# Designing a minibinder around a tryptophan on a deaminase

A tryptophan, with its broad aromatic ring, marks this site on diaminohydroxyphosphoribosylaminopyrimidine deaminase from the PVC group. It sits on an acid-rich helix, beside a loop and neighboring strands.

Target sequence: MNDDEDWMAIAIKEAEKGRGKVEPNPVVGAVIVEDGQMVAHAYHARYGGPHAEVIAIDALGRPPQDDAVLYVTMEPCSTVGKTGKCTDHIVQAGIKHVVVGTIDPNPDHRGKGLDILREAGVNVRAGVLEKQCADLNPDFNARMKQGG

Starting 63-residue minibinder: FRERDRREFNRLFLKLAYEAIKAGDDETADRAMDLNESAKDGDAEEQAEALRELRRMVRRFYQ

Predicted complex (target, then binder):
Amino acid sequence: MNDDEDWMAIAIKEAEKGRGKVEPNPVVGAVIVEDGQMVAHAYHARYGGPHAEVIAIDALGRPPQDDAVLYVTMEPCSTVGKTGKCTDHIVQAGIKHVVVGTIDPNPDHRGKGLDILREAGVNVRAGVLEKQCADLNPDFNARMKQGG
Amino acid sequence: FRERDRREFNRLFLKLAYEAIKAGDDETADRAMDLNESAKDGDAEEQAEALRELRRMVRRFYQ
Repeated sequence: MNDDEDWMAIAIKEAEKGRGKVEPNPVVGAVIVEDGQMVAHAYHARYGGPHAEVIAIDALGRPPQDDAVLYVTMEPCSTVGKTGKCTDHIVQAGIKHVVVGTIDPNPDHRGKGLDILREAGVNVRAGVLEKQCADLNPDFNARMKQGG
Repeated sequence: FRERDRREFNRLFLKLAYEAIKAGDDETADRAMDLNESAKDGDAEEQAEALRELRRMVRRFYQ
């Protein structure tokens, strides 16, 4: 059995906690798993606040083990936001494995977060529960495809 | 946790949480998440109780 889908389903449930609180930002959920145990979970909780993957890394509160896997419902941001680039936070934290649900629908950013992580030596798998992860944010997806 | 019990907890947690989410059973999913916090952060007694409760929840869910 491939557990990546199971862990991503939990990240999706986390993402839903941000609904109604983060718009126009997308809802995003994240979990960190070490040796089969969920050791952190988080969601993007308010507009302008830190992203789910950053919150999860901070909640872990210690260096991750080498086998740590970060599951995140949407491609980590590769541009500087209010808290800096999420890809930099992931690399600097020492996370070596990332599993991504859906890729950033913004055509200017699409795939760039994955490229940055892979170039830094992070093992990245994308497309896990991709439709379900994309469906978290239908209005956001539509806006970004229209140049939003 | 002894290593065997920790691995049993982790397997049962993931299975139950996933199946509860698929079934739309938010109460079971949320309770499983709470038990995982006890397993992660609790003392030995709290961890053992979390595993016992998780076993009971799994039995009830799959009846």

The structures are computed, and every effect on binding is a prediction rather than a measurement.

The binder's first helix lies along target Asp6, Trp7 and Ile10, while its second reaches target Lys13 and the strand from Gln37 to His41. Each variant is compared with the template, the best design so far. Replacements are always in the binder.

## Phe13Trp and Lys15Arg

What follows from enlarging two side chains on the first helix? The variant ranks lower. Trp13 touches target Trp7, Ile10 and Met38 just as phenylalanine does, and Arg15 adds a salt bridge to target Asp6. However, binder Ala17 loses target Ile10, and binder Ala29 and Asp30 lose target Lys13, suggesting that the fit shifts.

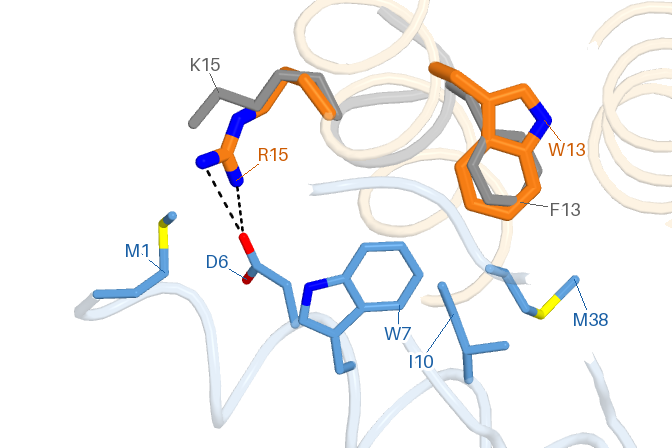
Phe13Trp and Lys15Arg near target Asp6, Trp7, Ile10 and Met38, with old side chains gray, new ones orange and target residues blue. These views use one predicted model apiece and draw its polar contacts as dashes; some don't hold up in repeat predictions, and the text doesn't count them.

## Leu14Ile and Tyr18Phe

How does the binder respond to a shifted branch and a deleted hydroxyl? It is predicted to bind far more weakly. Ile14 keeps leucine's contacts with target Asp6 and Trp7 but misses Asp3. Phe18 rests against target Asp6 and Ala9 as tyrosine does. These modest differences hardly explain so large a drop.

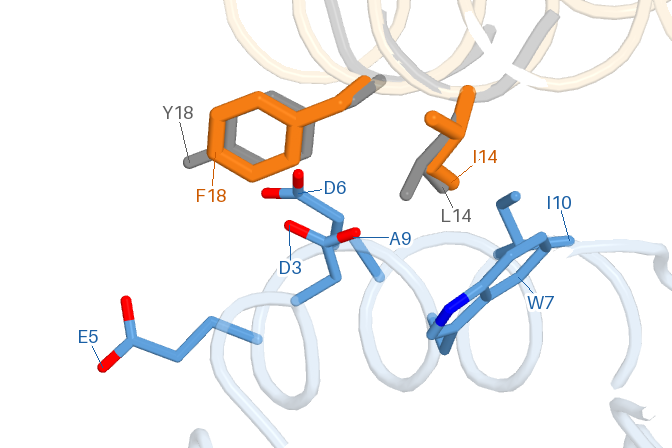
Leu14Ile and Tyr18Phe beside target Asp3, Asp6, Trp7 and Ala9.

## Arg7Lys and Tyr18Leu

What if one positive residue replaces another while a ring gives way to leucine? The pair is predicted to be very damaging. Neither residue at binder position 7 engages the target steadily. Leu18 retains target Asp6 but loses Ala9, and binder Phe13 and Ala17 lose target Ile10. The ring may help seat the first helix.

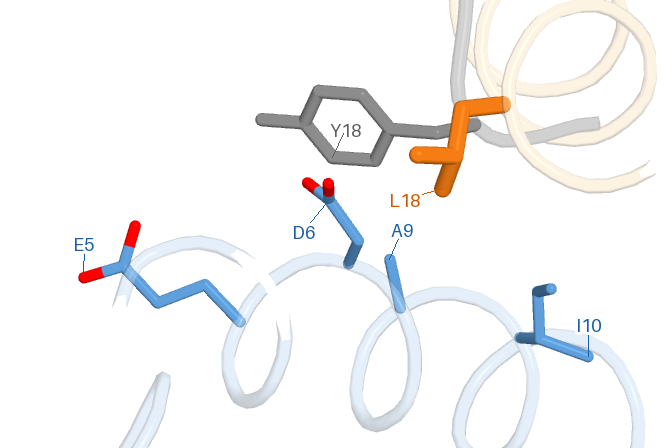
Tyr18Leu with target Asp6, Ala9 and Ile10.

## Asn10Thr and Tyr18Glu

How do a branched polar residue and a new acid fare? This variant ranks much lower, and its position on the target is uncertain. In the template, Asn10 lies against target Gly36 and Gln37. Glu18 would put negative charge where tyrosine meets target Asp6, so repulsion is a plausible contributor.

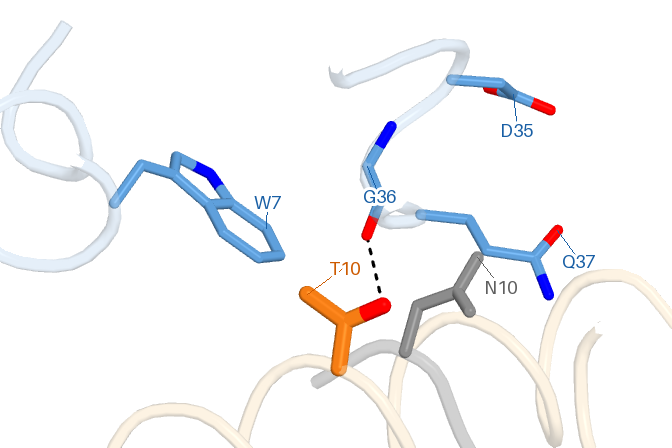
Asn10Thr near target Asp35, Gly36 and Gln37.

## Arg7Ile and Asn36Met

What does a hydrophobic replacement on each helix do? Predicted binding weakens sharply. Binder position 7 still has no steady partner. On the second helix, Asn36 hydrogen-bonds to the backbone of target Met38, whereas Met36 merely rests against that residue. Exposed strand backbone favors a polar partner, which methionine probably cannot supply.

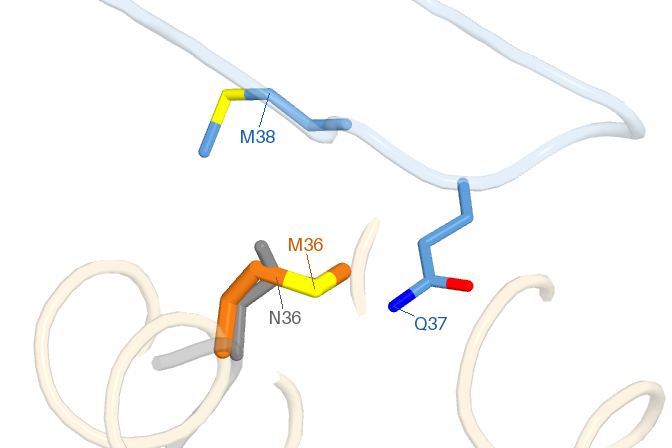
Asn36Met beside target Gln37 and Met38.

## Asn10His and Phe13Tyr

What comes of two polar rings a helical turn apart? The design falls far down the ranking, with no reliable placement. His10 would add bulk beside target Gly36 and Gln37, and Tyr13 would bring a hydroxyl toward the nonpolar surface of target Trp7, Ile10 and Met38. Either could disturb the fit.

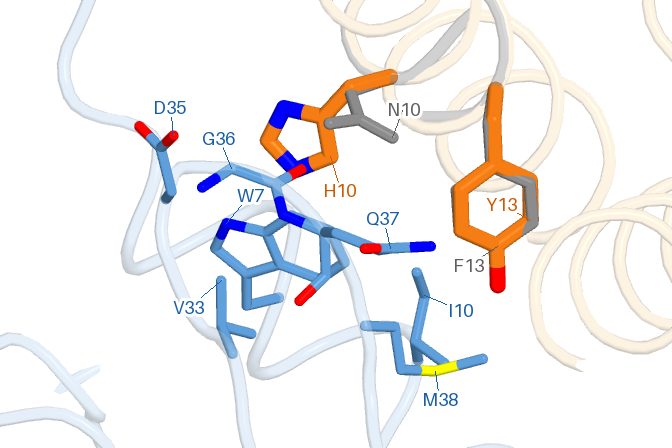
Phe13Tyr and Asn10His, overlaid on the template's pose, near target Trp7, Ile10, Gly36, Gln37 and Met38.

## Leu14Val and Ala29Trp

What happens when one side chain shrinks and another grows? Much weaker binding is predicted. Val14, like isoleucine, misses target Asp3. Trp29 keeps alanine's contact with target Lys13 and also reaches Ile10, but binder Phe13 loses Ile10 and binder Asp30 loses its salt bridge to Lys13. The large ring may displace its neighbors.

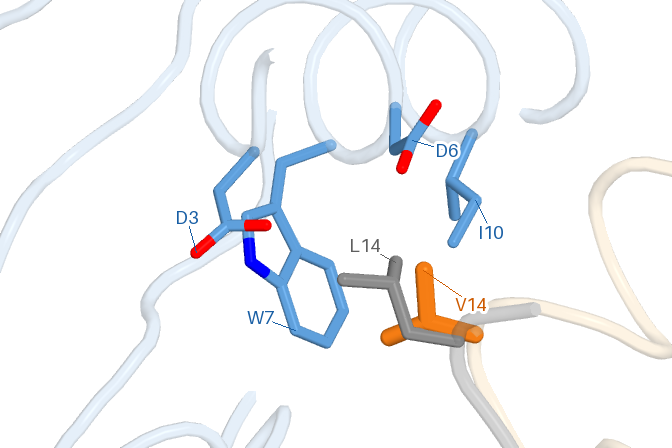
Leu14Val with target Asp3, Asp6, Trp7 and Ile10.

## Arg6His and Tyr18His

How does histidine serve at two places along the first helix? The variant ranks below the template. His6 trades arginine's salt bridge with target Asp35 for a hydrogen bond to target Gln37. His18 keeps tyrosine's partners, target Asp6 and Ala9, and hydrogen-bonds to Asp6. The new bonds apparently do not make up for the lost charge pair or the smaller ring.

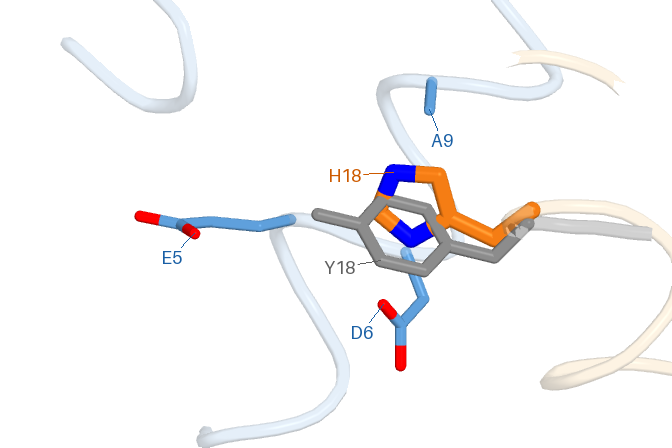
Tyr18His near target Glu5, Asp6 and Ala9.

## Arg7Phe and Lys40Leu

What is the effect of making two positive residues hydrophobic? It is predicted to be tolerated, with little change in rank, and the template stays. Phe7, like arginine, makes no lasting target contact. Leu40 leans on target Val39 as lysine does, suggesting that this contact needs no charge.

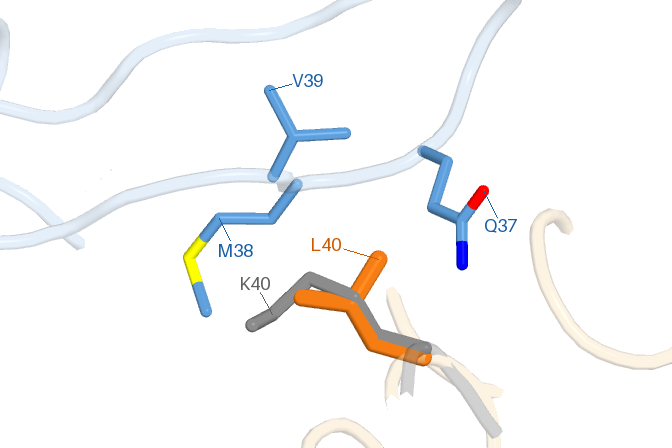
Lys40Leu beside target Gln37, Met38 and Val39.

## Arg6Tyr and Leu14Tyr

How does the first helix take two tyrosines? The replacements are predicted to be highly damaging, and no dependable binding geometry emerges. Tyr6 cannot reproduce arginine's salt bridge with target Asp35. Tyr14 may also be too large for the space leucine fills against target Asp3, Asp6 and Trp7.

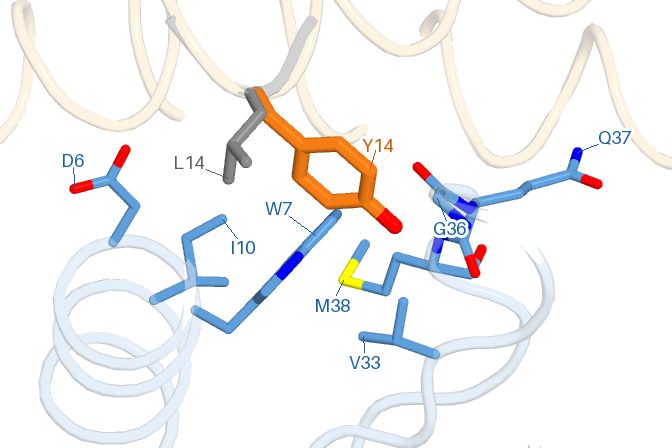
Leu14Tyr, overlaid on the template's pose, near target Asp6, Trp7 and Ile10.

## Ala29Glu and Ala39Lys

What if two alanines on the second helix become charged? The variant ranks far lower and cannot be placed with confidence. In the template, Ala29 sits against target Lys13, and Ala39 just grazes target Gln37. Glutamate might seem a natural partner for lysine, but these positions may have little room for long side chains.

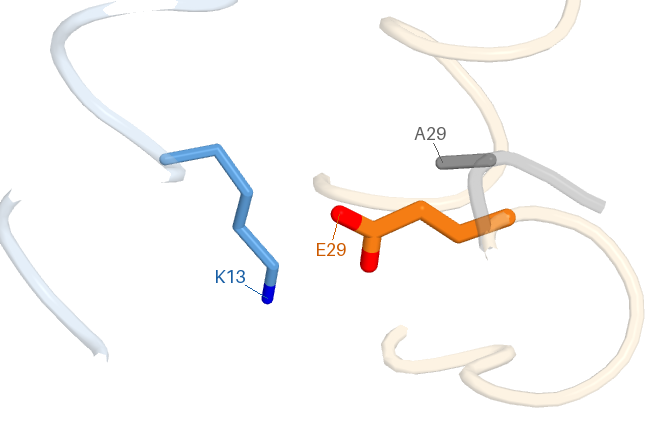
Ala29Glu with target Lys13.

## Glu37Asp and Lys40Val

What does shortening two residues on the second helix bring? The pair is predicted to be advantageous and becomes the new template. Asp37 preserves glutamate's hydrogen bond to target His41. Val40 keeps lysine's contact with target Val39 and adds Gln37. Binder Asn36 now also nestles against target Met38, and binder Arg6 hydrogen-bonds to the backbone of target Asp35. Shorter side chains may let the helix settle against the strand, though neither replacement can be credited alone.

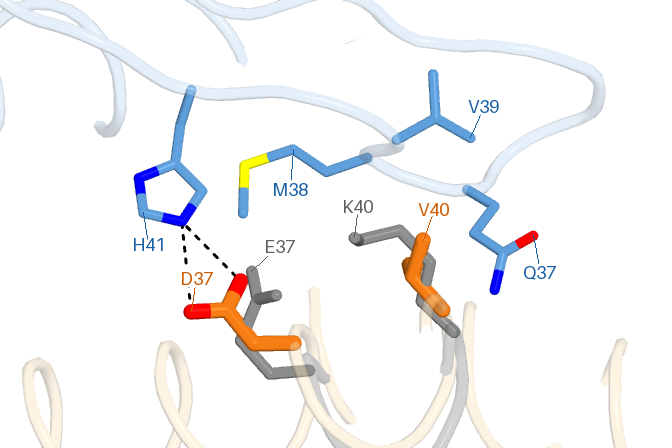
Lys40Val and Glu37Asp along target Gln37, Met38, Val39 and His41.

## Arg6Ser and Asn36Gln

How does the new template handle a shorter polar residue and a longer one? It is predicted to bind much more weakly, in an uncertain orientation. Serine lacks the charge and reach with which Arg6 holds target Asp35. Glutamine keeps the amide of Asn36, but its extra carbon could misalign the hydrogen bond to the backbone of target Met38.

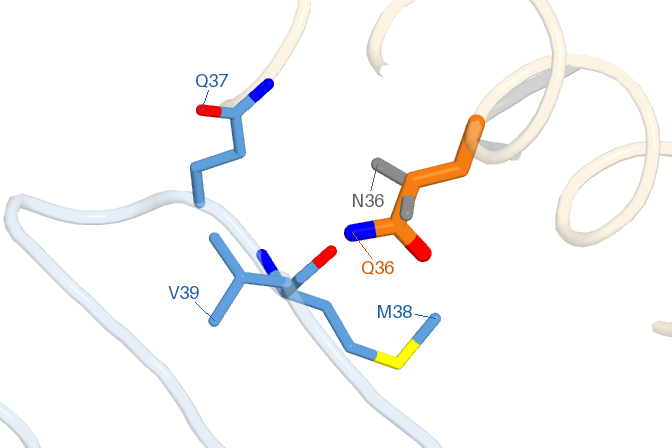
Asn36Gln, overlaid on the template's pose, beside target Gln37, Met38 and Val39.

## Ala17Leu and Val40Arg

What results from a larger side chain on each helix? The rank drops steeply. Leu17 touches target Ile10 as alanine does, but binder Phe13 loses that partner and binder Ala29 loses target Lys13, possibly through crowding. Arg40 retains target Val39 while giving up valine's contact with Gln37.

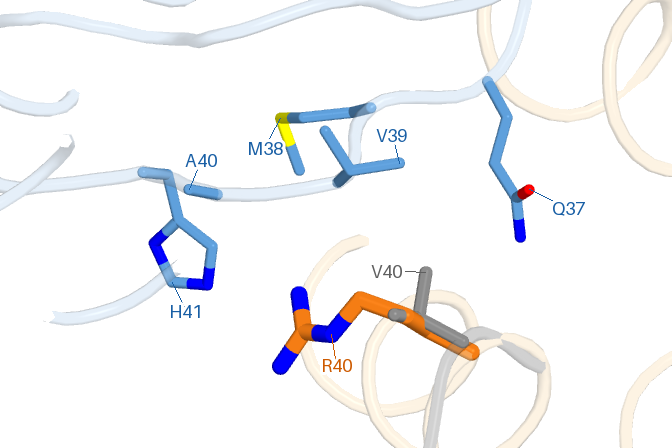
Val40Arg near target Gln37, Val39 and His41.

## Phe13His and Ala39Thr

What changes when two nonpolar residues turn polar? The prediction is for far weaker binding. His13 keeps target Trp7 and Met38 but loses Ile10, perhaps because a smaller, polar ring covers this patch poorly. Thr39 hydrogen-bonds to target Gln37, which alanine only brushes, yet neighboring binder Val40 loses both Gln37 and Val39 of the target.

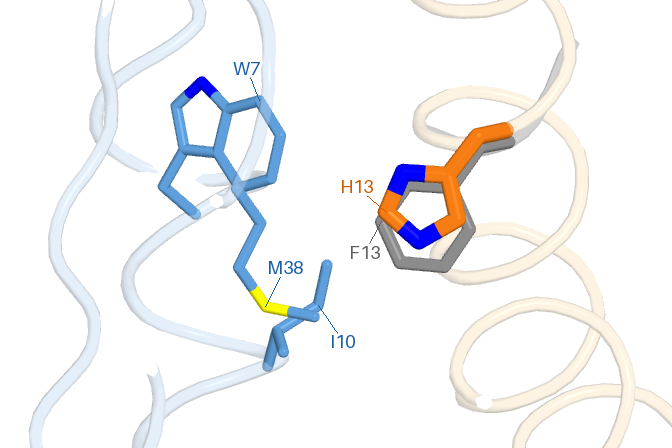
Phe13His with target Trp7, Ile10 and Met38.

## Asn10Ala and Lys22Met

How do an alanine and a methionine fare on the first helix? This variant is predicted to bind more tightly and takes over as the template. Ala10 gives up asparagine's contact with target Gly36 but keeps Gln37, and binder Arg6 now lies against Gln37 and hydrogen-bonds to it. Met22 skims target Ala9, where lysine has no steady contact. Alanine favors helices and may make room for the arginine, but the two replacements are not tested apart.

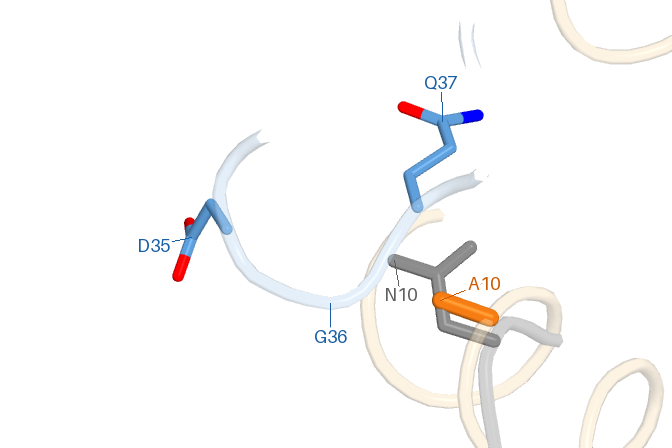
Asn10Ala beside target Asp35, Gly36 and Gln37.

## Asn36His and Ser38Arg

What do a ring and a positive charge do to the second helix? They are predicted to be severely damaging, leaving the arrangement of the complex in doubt. Histidine may not reproduce the hydrogen bond from Asn36 to the backbone of target Met38. Binder Ser38 has no steady target partner, so contacts say little about the arginine's role.

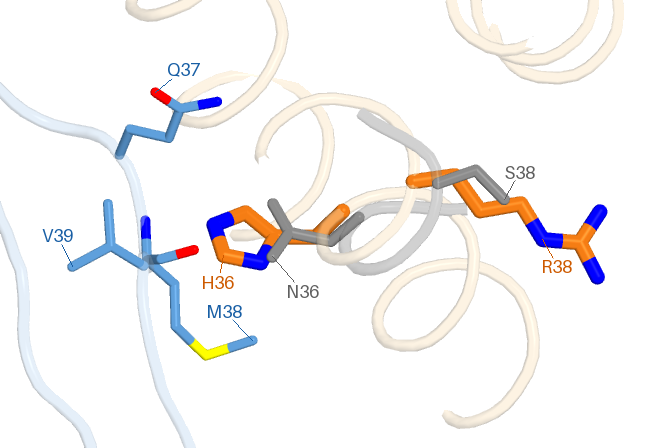
Asn36His and Ser38Arg, overlaid on the template's pose, near target Gln37, Met38 and Val39.

## Glu8Ala and Asp30Glu

What if one acid is removed and another lengthened? The variant ranks about level with the template, which is kept. Binder position 8 has no steady target contact before or after. Glu30 forms a salt bridge with target Lys17 in place of aspartate's bridge with Lys13, apparently an even exchange.

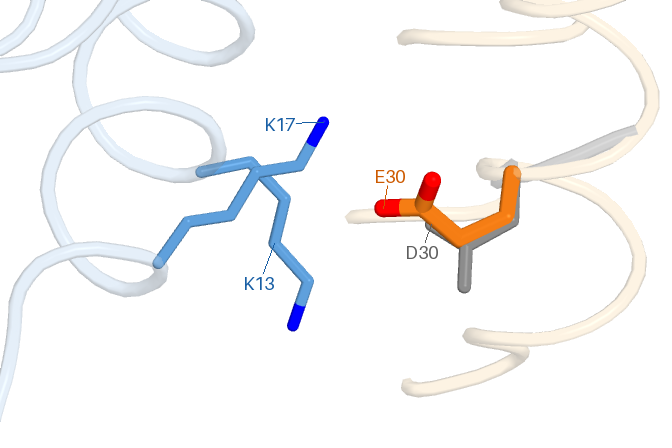
Asp30Glu with target Lys13 and Lys17.

## The resulting design

The best design carries Asn10Ala, Lys22Met, Glu37Asp and Lys40Val. It ranks higher than the starting binder, and its interface is predicted with confidence.

Final sequence: FRERDRREFARLFLKLAYEAIMAGDDETADRAMDLNDSAVDGDAEEQAEALRELRRMVRRFYQ

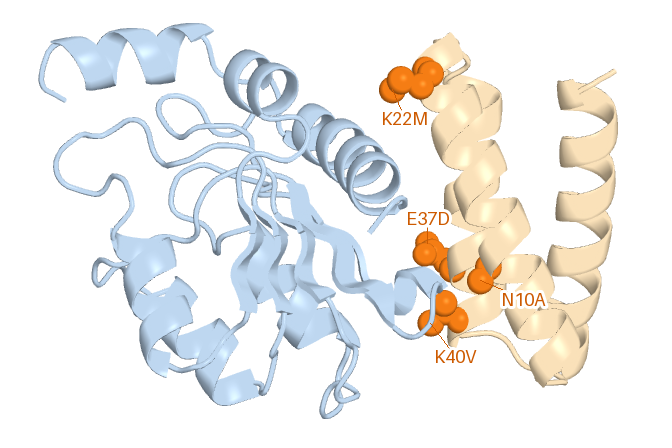
The whole final complex, with the target pale blue, the binder pale orange and side chains that differ from the start as orange spheres.

## What the predictions favor at this site

Because replacements come in pairs, preferences at single positions are inferences. The predictions favor a closely fitted hydrophobic center: binder Phe13 against target Trp7, Ile10 and Met38, Leu14 against target Trp7, and Tyr18 over target Asp6 and Ala9. Every variant altering these binder positions ranks lower, even with similar side chains. Binder Ile21 and Met33 also cover target Ile10, but are never varied.

Around that center, the favored binder has a long, positive Arg6 for target Asp35, the short amide of Asn36 for the backbone of target Met38, and an acid at position 37 for target His41. Binder Asp26 and Asp30 pair with target Lys13, and glutamate also appears acceptable at position 30.

Compact side chains are favored at binder position 10, near target Gln37, and position 40, against target Gln37 and Val39. The predictions argue against enlarging binder alanines 17, 29 and 39, making position 13 polar, or placing an acid at position 18 near target Asp6. A new salt bridge or hydrogen bond appears to be worth little here when existing packing is lost along with it.